How can a small protein hold on to a surface that mixes tyrosine rings, exposed backbone and charges of both signs? The rings offer packing, but any polar group that a binder covers gives up water and needs a new partner. This is the problem posed by our target, a ParB/Srx family N-terminal domain-containing protein from Bacillaceae.

Target sequence: MKIEIDYSGWKFYDDIVREYGDYYYYDYGVNTVYVDDIIGLSYEGVLSQEKLDRLSKSIKENGYYFKRYQDLHLVLMPNGFYSVCSGGNHRPYLAKKLGIKKIKCAMEILIPKNILTEEQIKKCEDIDPVNTDHPYFRQLCEEYNLLPKQMRVNLNYTL

Starting design, a 64-residue minibinder: MLVPRRILVDYKGRRVYLQADYDPATGRIVRARLASNNEPVPQEDLEALAEENRAELAYDPDRD

Predicted structure:
């Protein structure tokens, strides 16, 4: 099956994050993500037909592959959806077309500054920037329900 | 064409994630921000960051 470039139905990173204004992020690390929850690419025009053909063949022959943080980097938004923020755009695009349900990636969590109290903002501003995985960011993600879902939460015992 | 790169760099004595618009044809960073607080990186700092991080910026995640 020939997989062609079609951006219809995709959103784009800068458009998505603009809606959240200023933010902090929490470097969650490597995780497995439902492909259906990935709604954004870095920008329109990012896909190359040559790369789609090559990566599609590689994935069909060898399976989905993730070995470095830069292979795919996603941002999780507060609405529970992801966008690619860097390279690796061909991977989620192909995963959808090939029917792959979950893929491994690097990810971070967007914490909108405007949902935080002034005290919480002060604490975030005091964190050394090198500490992108600081426990306080994790605590805020827990408090504001920003963490990724481990499973789809529609529990009907049979679904 | 500019491509997005999110890489961990040494900047002003600290390790920070950089969100960069990278030009693979020239090897230059056109603009960048610190990912932690979304602050723009001054233009005068971009040349050194590109040189110091050449391999990570050039890495193509879509290569086989």

All structures and changes in binding described here are computed, not measured. Each trial alters the working design, meaning the best so far. Swaps are always in the binder, and the target's residues are identified as such.

## Trial 1: Positions 7 and 17

What do I7→E and Y17→E do on the binder's first two strands?

Result: Predicted binding is reduced. Previously I7 grazes target Q70 and Y17 packs against target T132; now the binder cannot be placed reliably. Trading two largely nonpolar side chains for charges may cost packing, but their effects cannot be separated.

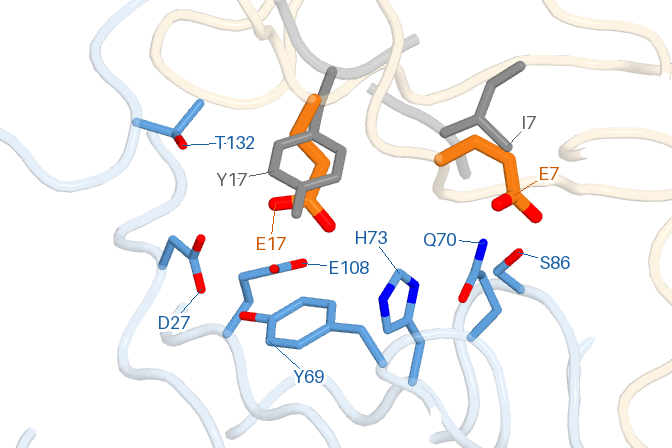
Y17→E and I7→E near target Q70, H73 and T132, with old side chains gray, new ones orange and target residues blue. These views use one predicted model apiece and draw its polar contacts as dashes; the text follows the consensus of the predictions, so the two can differ.

## Trial 2: Positions 4 and 64

How does the design fare with P4→T in the first strand and D64→P at the tail's tip?

Result: Predicted binding is essentially unchanged. T4 keeps proline's contact with target S86 but loses target S42 and Y43. P64 rests against target R54, L55 and S58, where aspartate only brushed S58. Loss and gain may cancel.

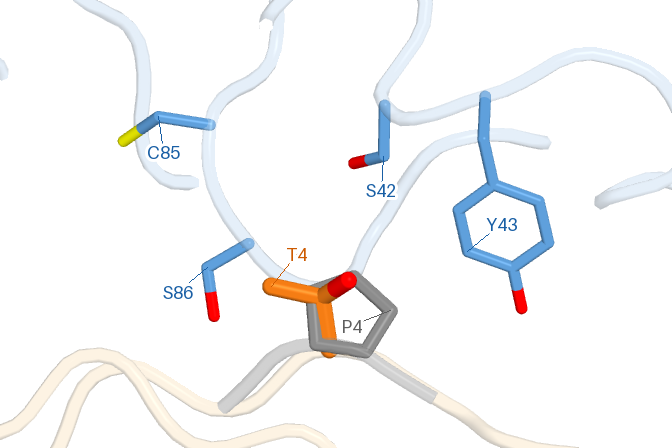
P4→T with target S42, Y43 and S86.

## Trial 3: Positions 5 and 35

What follows from R5→A in the first strand and A35→E in a loop?

Result: The pair is expected to hurt. R5 had little contact with target S86, while A35 sat against target Y25. The variant has no dependable pose. Glutamate may be unwelcome near target E108, though the loss of arginine could also matter.

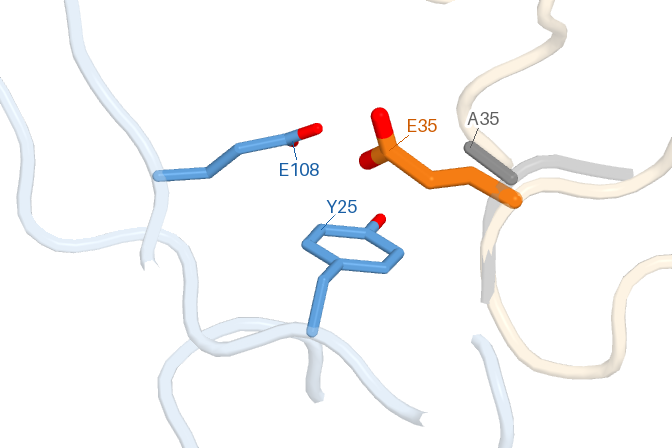
A35→E, laid onto the earlier pose, with target Y25 and E108.

## Trial 4: Positions 36, 63 and 64

What happens with the loop swap S36→H and the tail swaps R63→E and D64→P?

Result: Predicted binding is improved, and all three enter the working design. Serine skimmed target Y23 to Y25, whereas H36 packs on target P129. E63 replaces a like charge beside target R54 with a salt bridge, and P64 again lies against that helix. Binder D62 also gains backbone hydrogen bonds to target N89 and H90 and a salt bridge to target R91. Better charge matching plausibly contributes, but no swap is isolated.

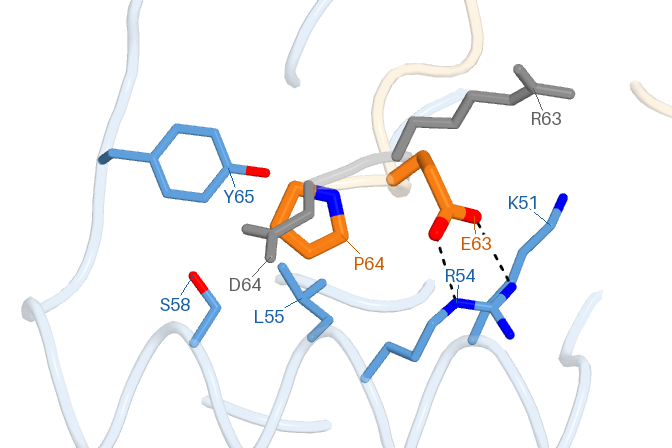
D64→P and R63→E with target R54, L55 and S58.

## Trial 5: Positions 4 and 6

How does the first strand respond to P4→Y and R6→S?

Result: Predicted binding is weaker, and the pose becomes uncertain. P4 was nestled against target S42, Y43, V46 and S86. R6 touched target C85, made a backbone hydrogen bond with target S86 and paired with target E108. Serine cannot supply that salt bridge, and tyrosine may crowd proline's space.

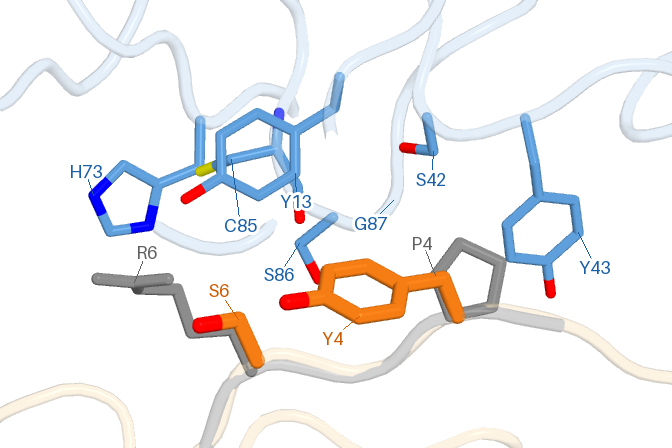
R6→S and P4→Y, laid onto the earlier pose, with target Y43, H73, C85 and S86.

## Trial 6: Position 21

Does D21→E, in the second strand, make a difference?

Result: Predicted binding stays about level, and the swap is not kept. Aspartate hardly reaches target Y43 and glutamate finds no lasting partner, so little seems to be at stake.

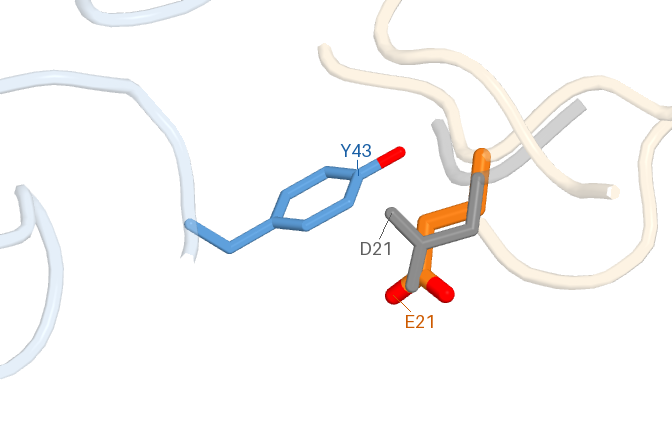
D21→E with target Y43.

## Trial 7: Positions 15, 59 and 62

What comes of R15→W in the second strand with Y59→L and D62→P in the tail?

Result: Predicted binding is greatly reduced, with no trustworthy pose. R15 lay against target V130. Y59 packed on target R68 and Q70 and hydrogen-bonded to target D71, while D62 bonded to target N89, H90 and R91. Leucine and proline lack polar side chains, so the tail probably loses much of its hold.

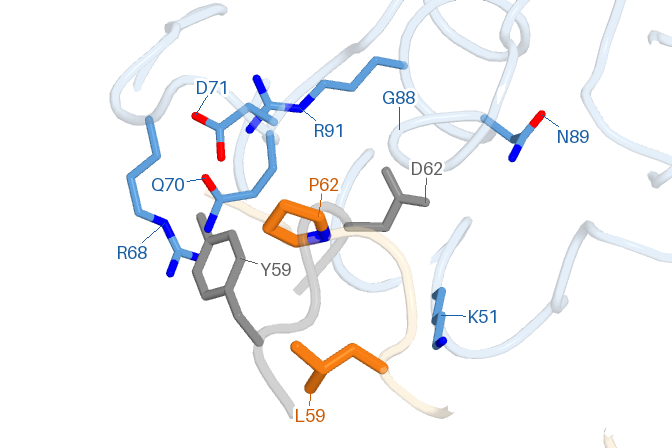
D62→P and Y59→L with target R68, D71, N89 and R91.

## Trial 8: Position 59

What does Y59→R do alone?

Result: This swap is expected to hurt. Tyrosine's packing on target R68 and Q70 and its bond to target D71 give way to an unresolved pose. Arginine could in principle pair with D71, but it likely replaces the ring poorly and brings positive charge toward R68.

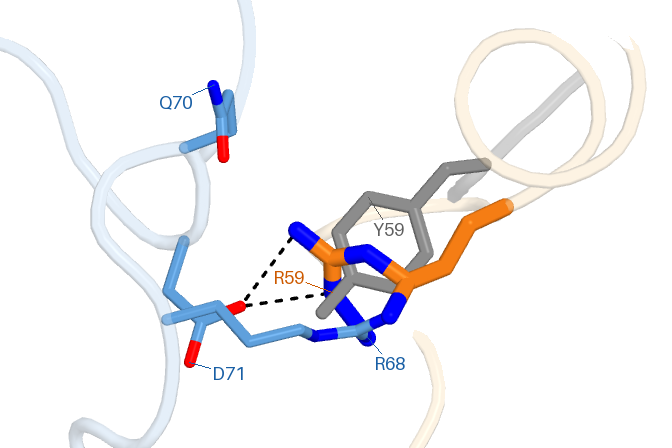
Y59→R with target R68, Q70 and D71.

## Trial 9: Positions 4 and 35

Where do P4→I and A35→H leave the design?

Result: Predicted binding hardly moves. Of proline's four partners, I4 retains only target Y43. H35 packs on target Y25, which alanine now only grazes, and hydrogen-bonds to target E108. These changes may offset each other, and neither is kept.

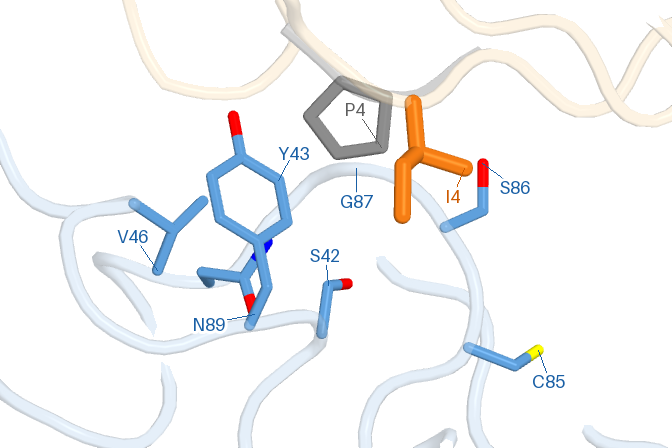
P4→I with target S42, Y43, V46 and S86.

## Trial 10: Positions 4 and 59

What if P4→R accompanies Y59→R?

Result: Predicted binding is reduced. R4 keeps target Y43 and S86 and adds a salt bridge to target D14. R59 loses tyrosine's bond to target D71 and sits close to target R68, supporting the idea of repulsion. Binder D62 also lets go of target N89 and R91.

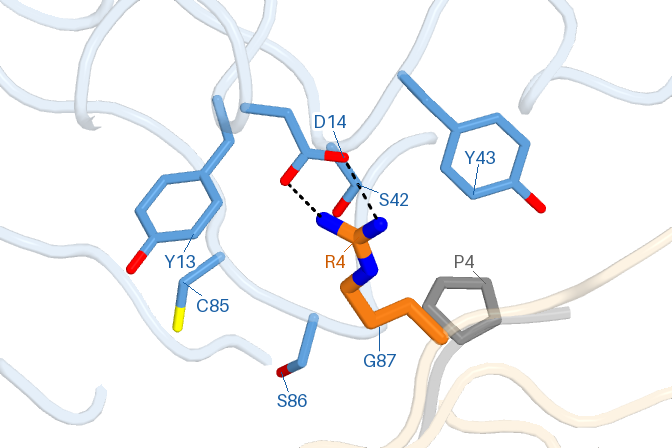
P4→R with target D14, Y43 and S86.

## Trial 11: Positions 39 and 56

What is the effect of E39→Y in a loop and E56→D in the helix?

Result: Together they are expected to help, and both are carried forward. Y39 packs on target P129, where glutamate had no steady partner; aromatic rings often sit well against proline. D56 hydrogen-bonds to target Q70, which E56 by now scarcely touched. Binder L8 gains packing and a backbone bond with target Y69, although binder P4, R15 and Y17 each shed a contact.

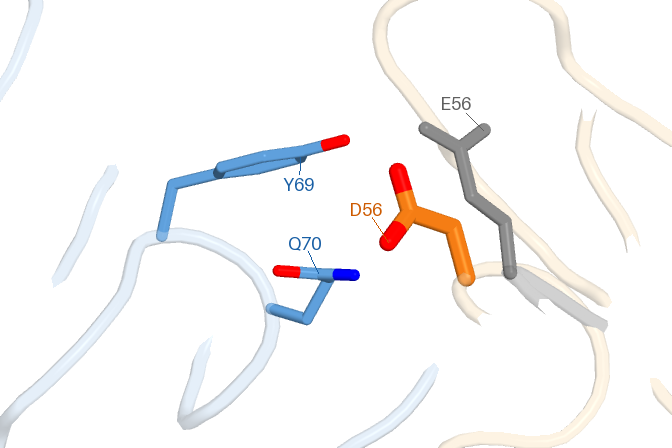
E56→D with target Y69 and Q70.

## Trial 12: Positions 6 and 62

How do R6→Q in the first strand and D62→W in the tail fare?

Result: Predicted binding is much weaker, and no convincing pose emerges. R6 packed on target Y25, H73 and C85 and paired with target E108; glutamine lacks its reach and charge. Bulky tryptophan probably cannot reproduce D62's hydrogen bonds around target N89 and H90. Either loss could be responsible.

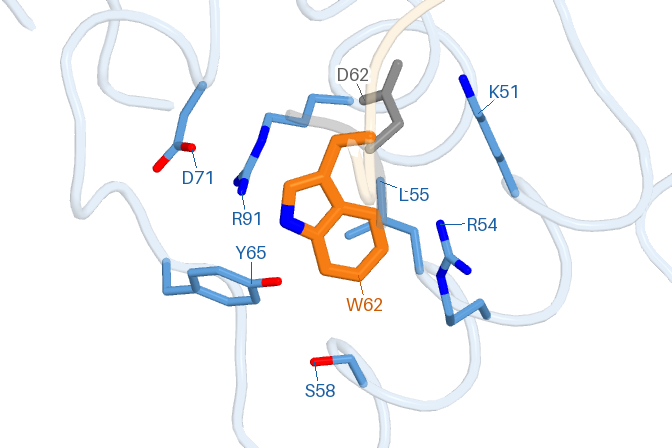
D62→W with target K51, R54, L55 and R91.

## Trial 13: Positions 17, 56 and 64

What happens when Y17→R joins the reversals D56→E and P64→D?

Result: Predicted binding falls sharply. Y17, by now packed against target D27, Y69, H73 and E108, becomes an arginine bridging D27 and E108. E56 trades target Q70 for a salt bridge with target R68, and D64 trades helix packing for hydrogen bonds to target S58 and Y65. Binder L8 loses target Y69. The new polar pairs apparently do not repay the lost packing, perhaps because water competes for them.

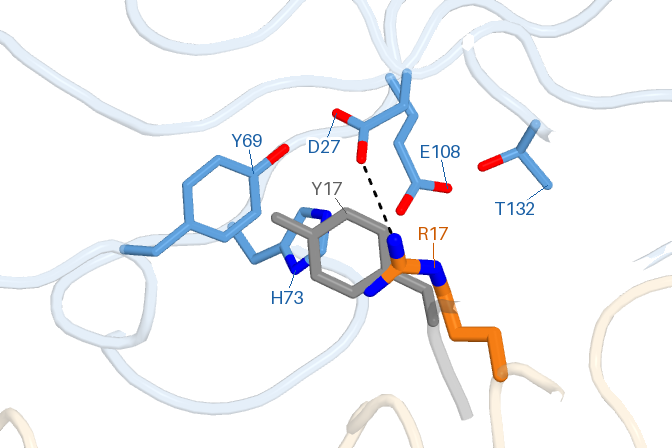
Y17→R with target D27, Y69, H73 and E108.

## Trial 14: Positions 4 and 30

What do two strand alanines, P4→A and V30→A, bring?

Result: Predicted binding is stronger, and both join the working design. A4 gives up target Y43 and just brushes target S86, while position 30 has no steady contact before or after. Binder I7 and D56 now pack on target Q70, and D56's hydrogen bond to it becomes a backbone one. The binder may settle differently, but the contacts do not clearly explain the gain.

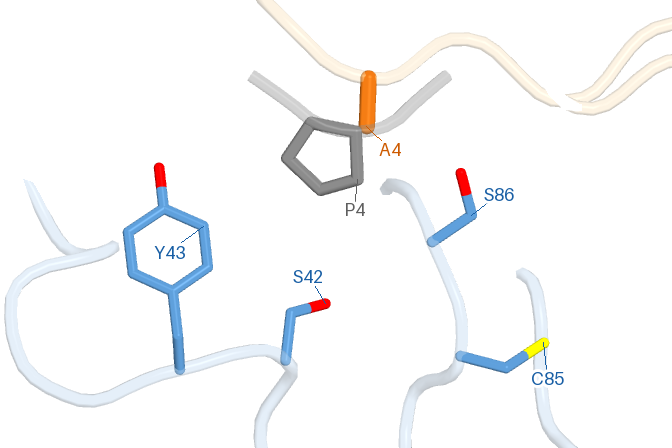
P4→A with target Y43 and S86.

## Trial 15: Positions 36, 60 and 62

What follows from the loop swap H36→Y with D60→Q and D62→H in the tail?

Result: Predicted binding is far weaker, and the binder's placement is doubtful. H36 had come to pack against target Y24, T132 and F137 and bond to the backbone of target Y25; tyrosine may fit there less well. The tail loses the acids that engaged target K51 and H90. The blame cannot be apportioned.

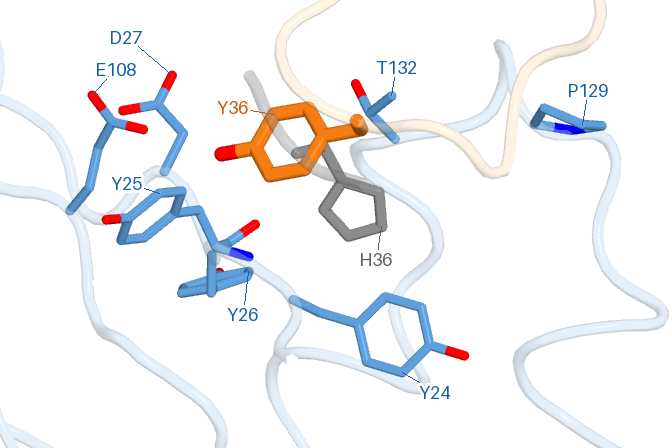
H36→Y, laid onto the earlier pose, with target Y24, Y25 and T132.

## Trial 16: Position 12

What does K12→W do in the loop between the first two strands?

Result: It is expected to hurt badly. Both side chains pack on target V130, but other contacts shift. Binder R14, Y17 and L34 gain partners, while I7 loses target Q70, L8 its backbone bond to target Y69, and Y17 target E108. The large ring may push the binder out of its earlier seating.

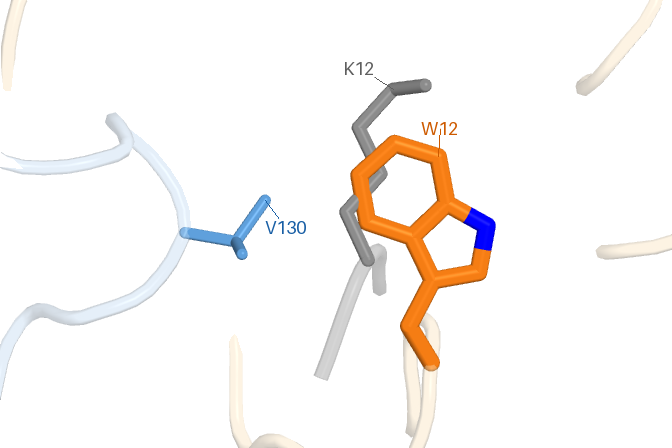
K12→W with target V130, the old binder laid onto the new pose.

## Trial 17: Position 8

How does L8→H in the first strand perform?

Result: Predicted binding is improved, and H8 is kept. Histidine preserves leucine's packing and backbone bond with target Y69 and adds a hydrogen bond to target D27, although binder P64 loses target L55. A ring that both packs and donates a hydrogen bond seems well suited here.

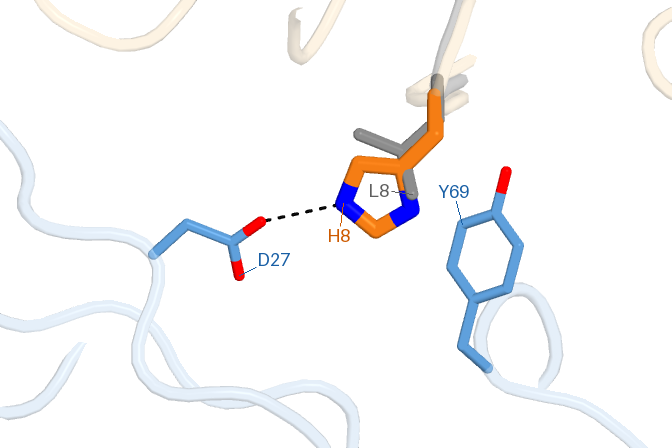
L8→H with target D27 and Y69.

## Trial 18: Positions 8 and 59

What about H8→T in the first strand with Y59→F in the tail?

Result: Predicted binding is greatly reduced, and the pose cannot be trusted. Threonine is probably too short to copy H8's bond to target D27. Phenylalanine keeps a ring but lacks the hydroxyl for bonding to target D71. Both losses may count.

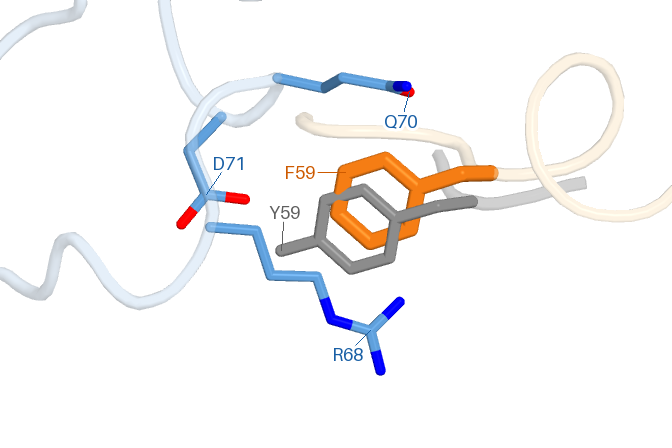
Y59→F with target R68, Q70 and D71.

## Trial 19: Positions 5 and 60

What is the outcome of R5→T in the first strand and D60→Y in the tail?

Result: The pair is expected to hurt considerably, leaving no clear pose. R5 only skimmed target S86, whereas D60 made a salt bridge with target K51 that tyrosine cannot. That loss is a plausible cause, though both trials that replace R5 fare worse.

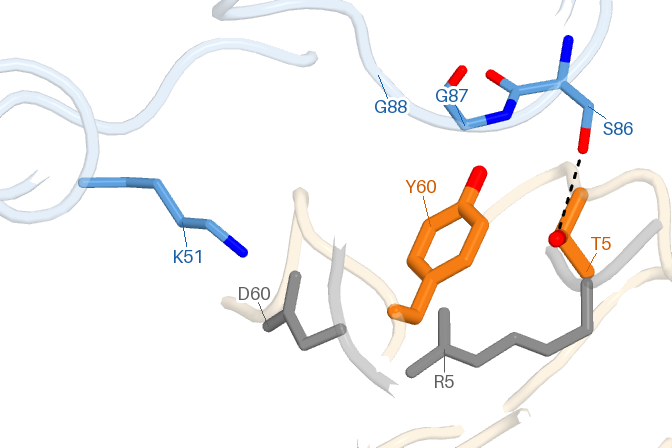
D60→Y and R5→T with target K51 and S86.

## The overall best

The best design comes from trial 17 and carries P4→A, L8→H, V30→A, S36→H, E39→Y, E56→D, R63→E and D64→P. Its predicted binding is far stronger than the starting design's, and its interface is modelled with confidence.

Final sequence: MLVARRIHVDYKGRRVYLQADYDPATGRIARARLAHNNYPVPQEDLEALAEENRADLAYDPDEP

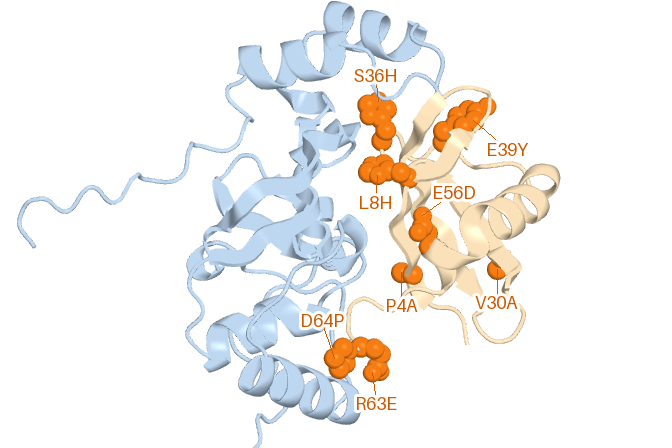
The final complex, with the target pale blue, the binder pale orange and side chains that differ from the start as orange spheres.

## What this target wants

Along the binder's strands, the predictions favor side chains that combine packing with a polar partner: R6 for target E108, H8 for target D27 and Y69, and Y17 for target H73. In the neighbouring loop, they favor H36 against target Y24 and Y25, and Y39 on target P129.

In the tail, they favor Y59, with its ring on target R68 and Q70 and its hydroxyl toward target D71. Acids at binder 60, 62 and 63 meet target K51, H90 and R54, while prolines at 61 and 64 supply packing. Just before the tail, D56 engages target Q70. Positions 4 and 21 appear more forgiving.

The clearest things to avoid, each tested alone, are arginine at 59 and tryptophan at 12. Evidence from combined swaps also argues against removing R6 or the tail's acids, and against exchanging the packing of Y17 for charge.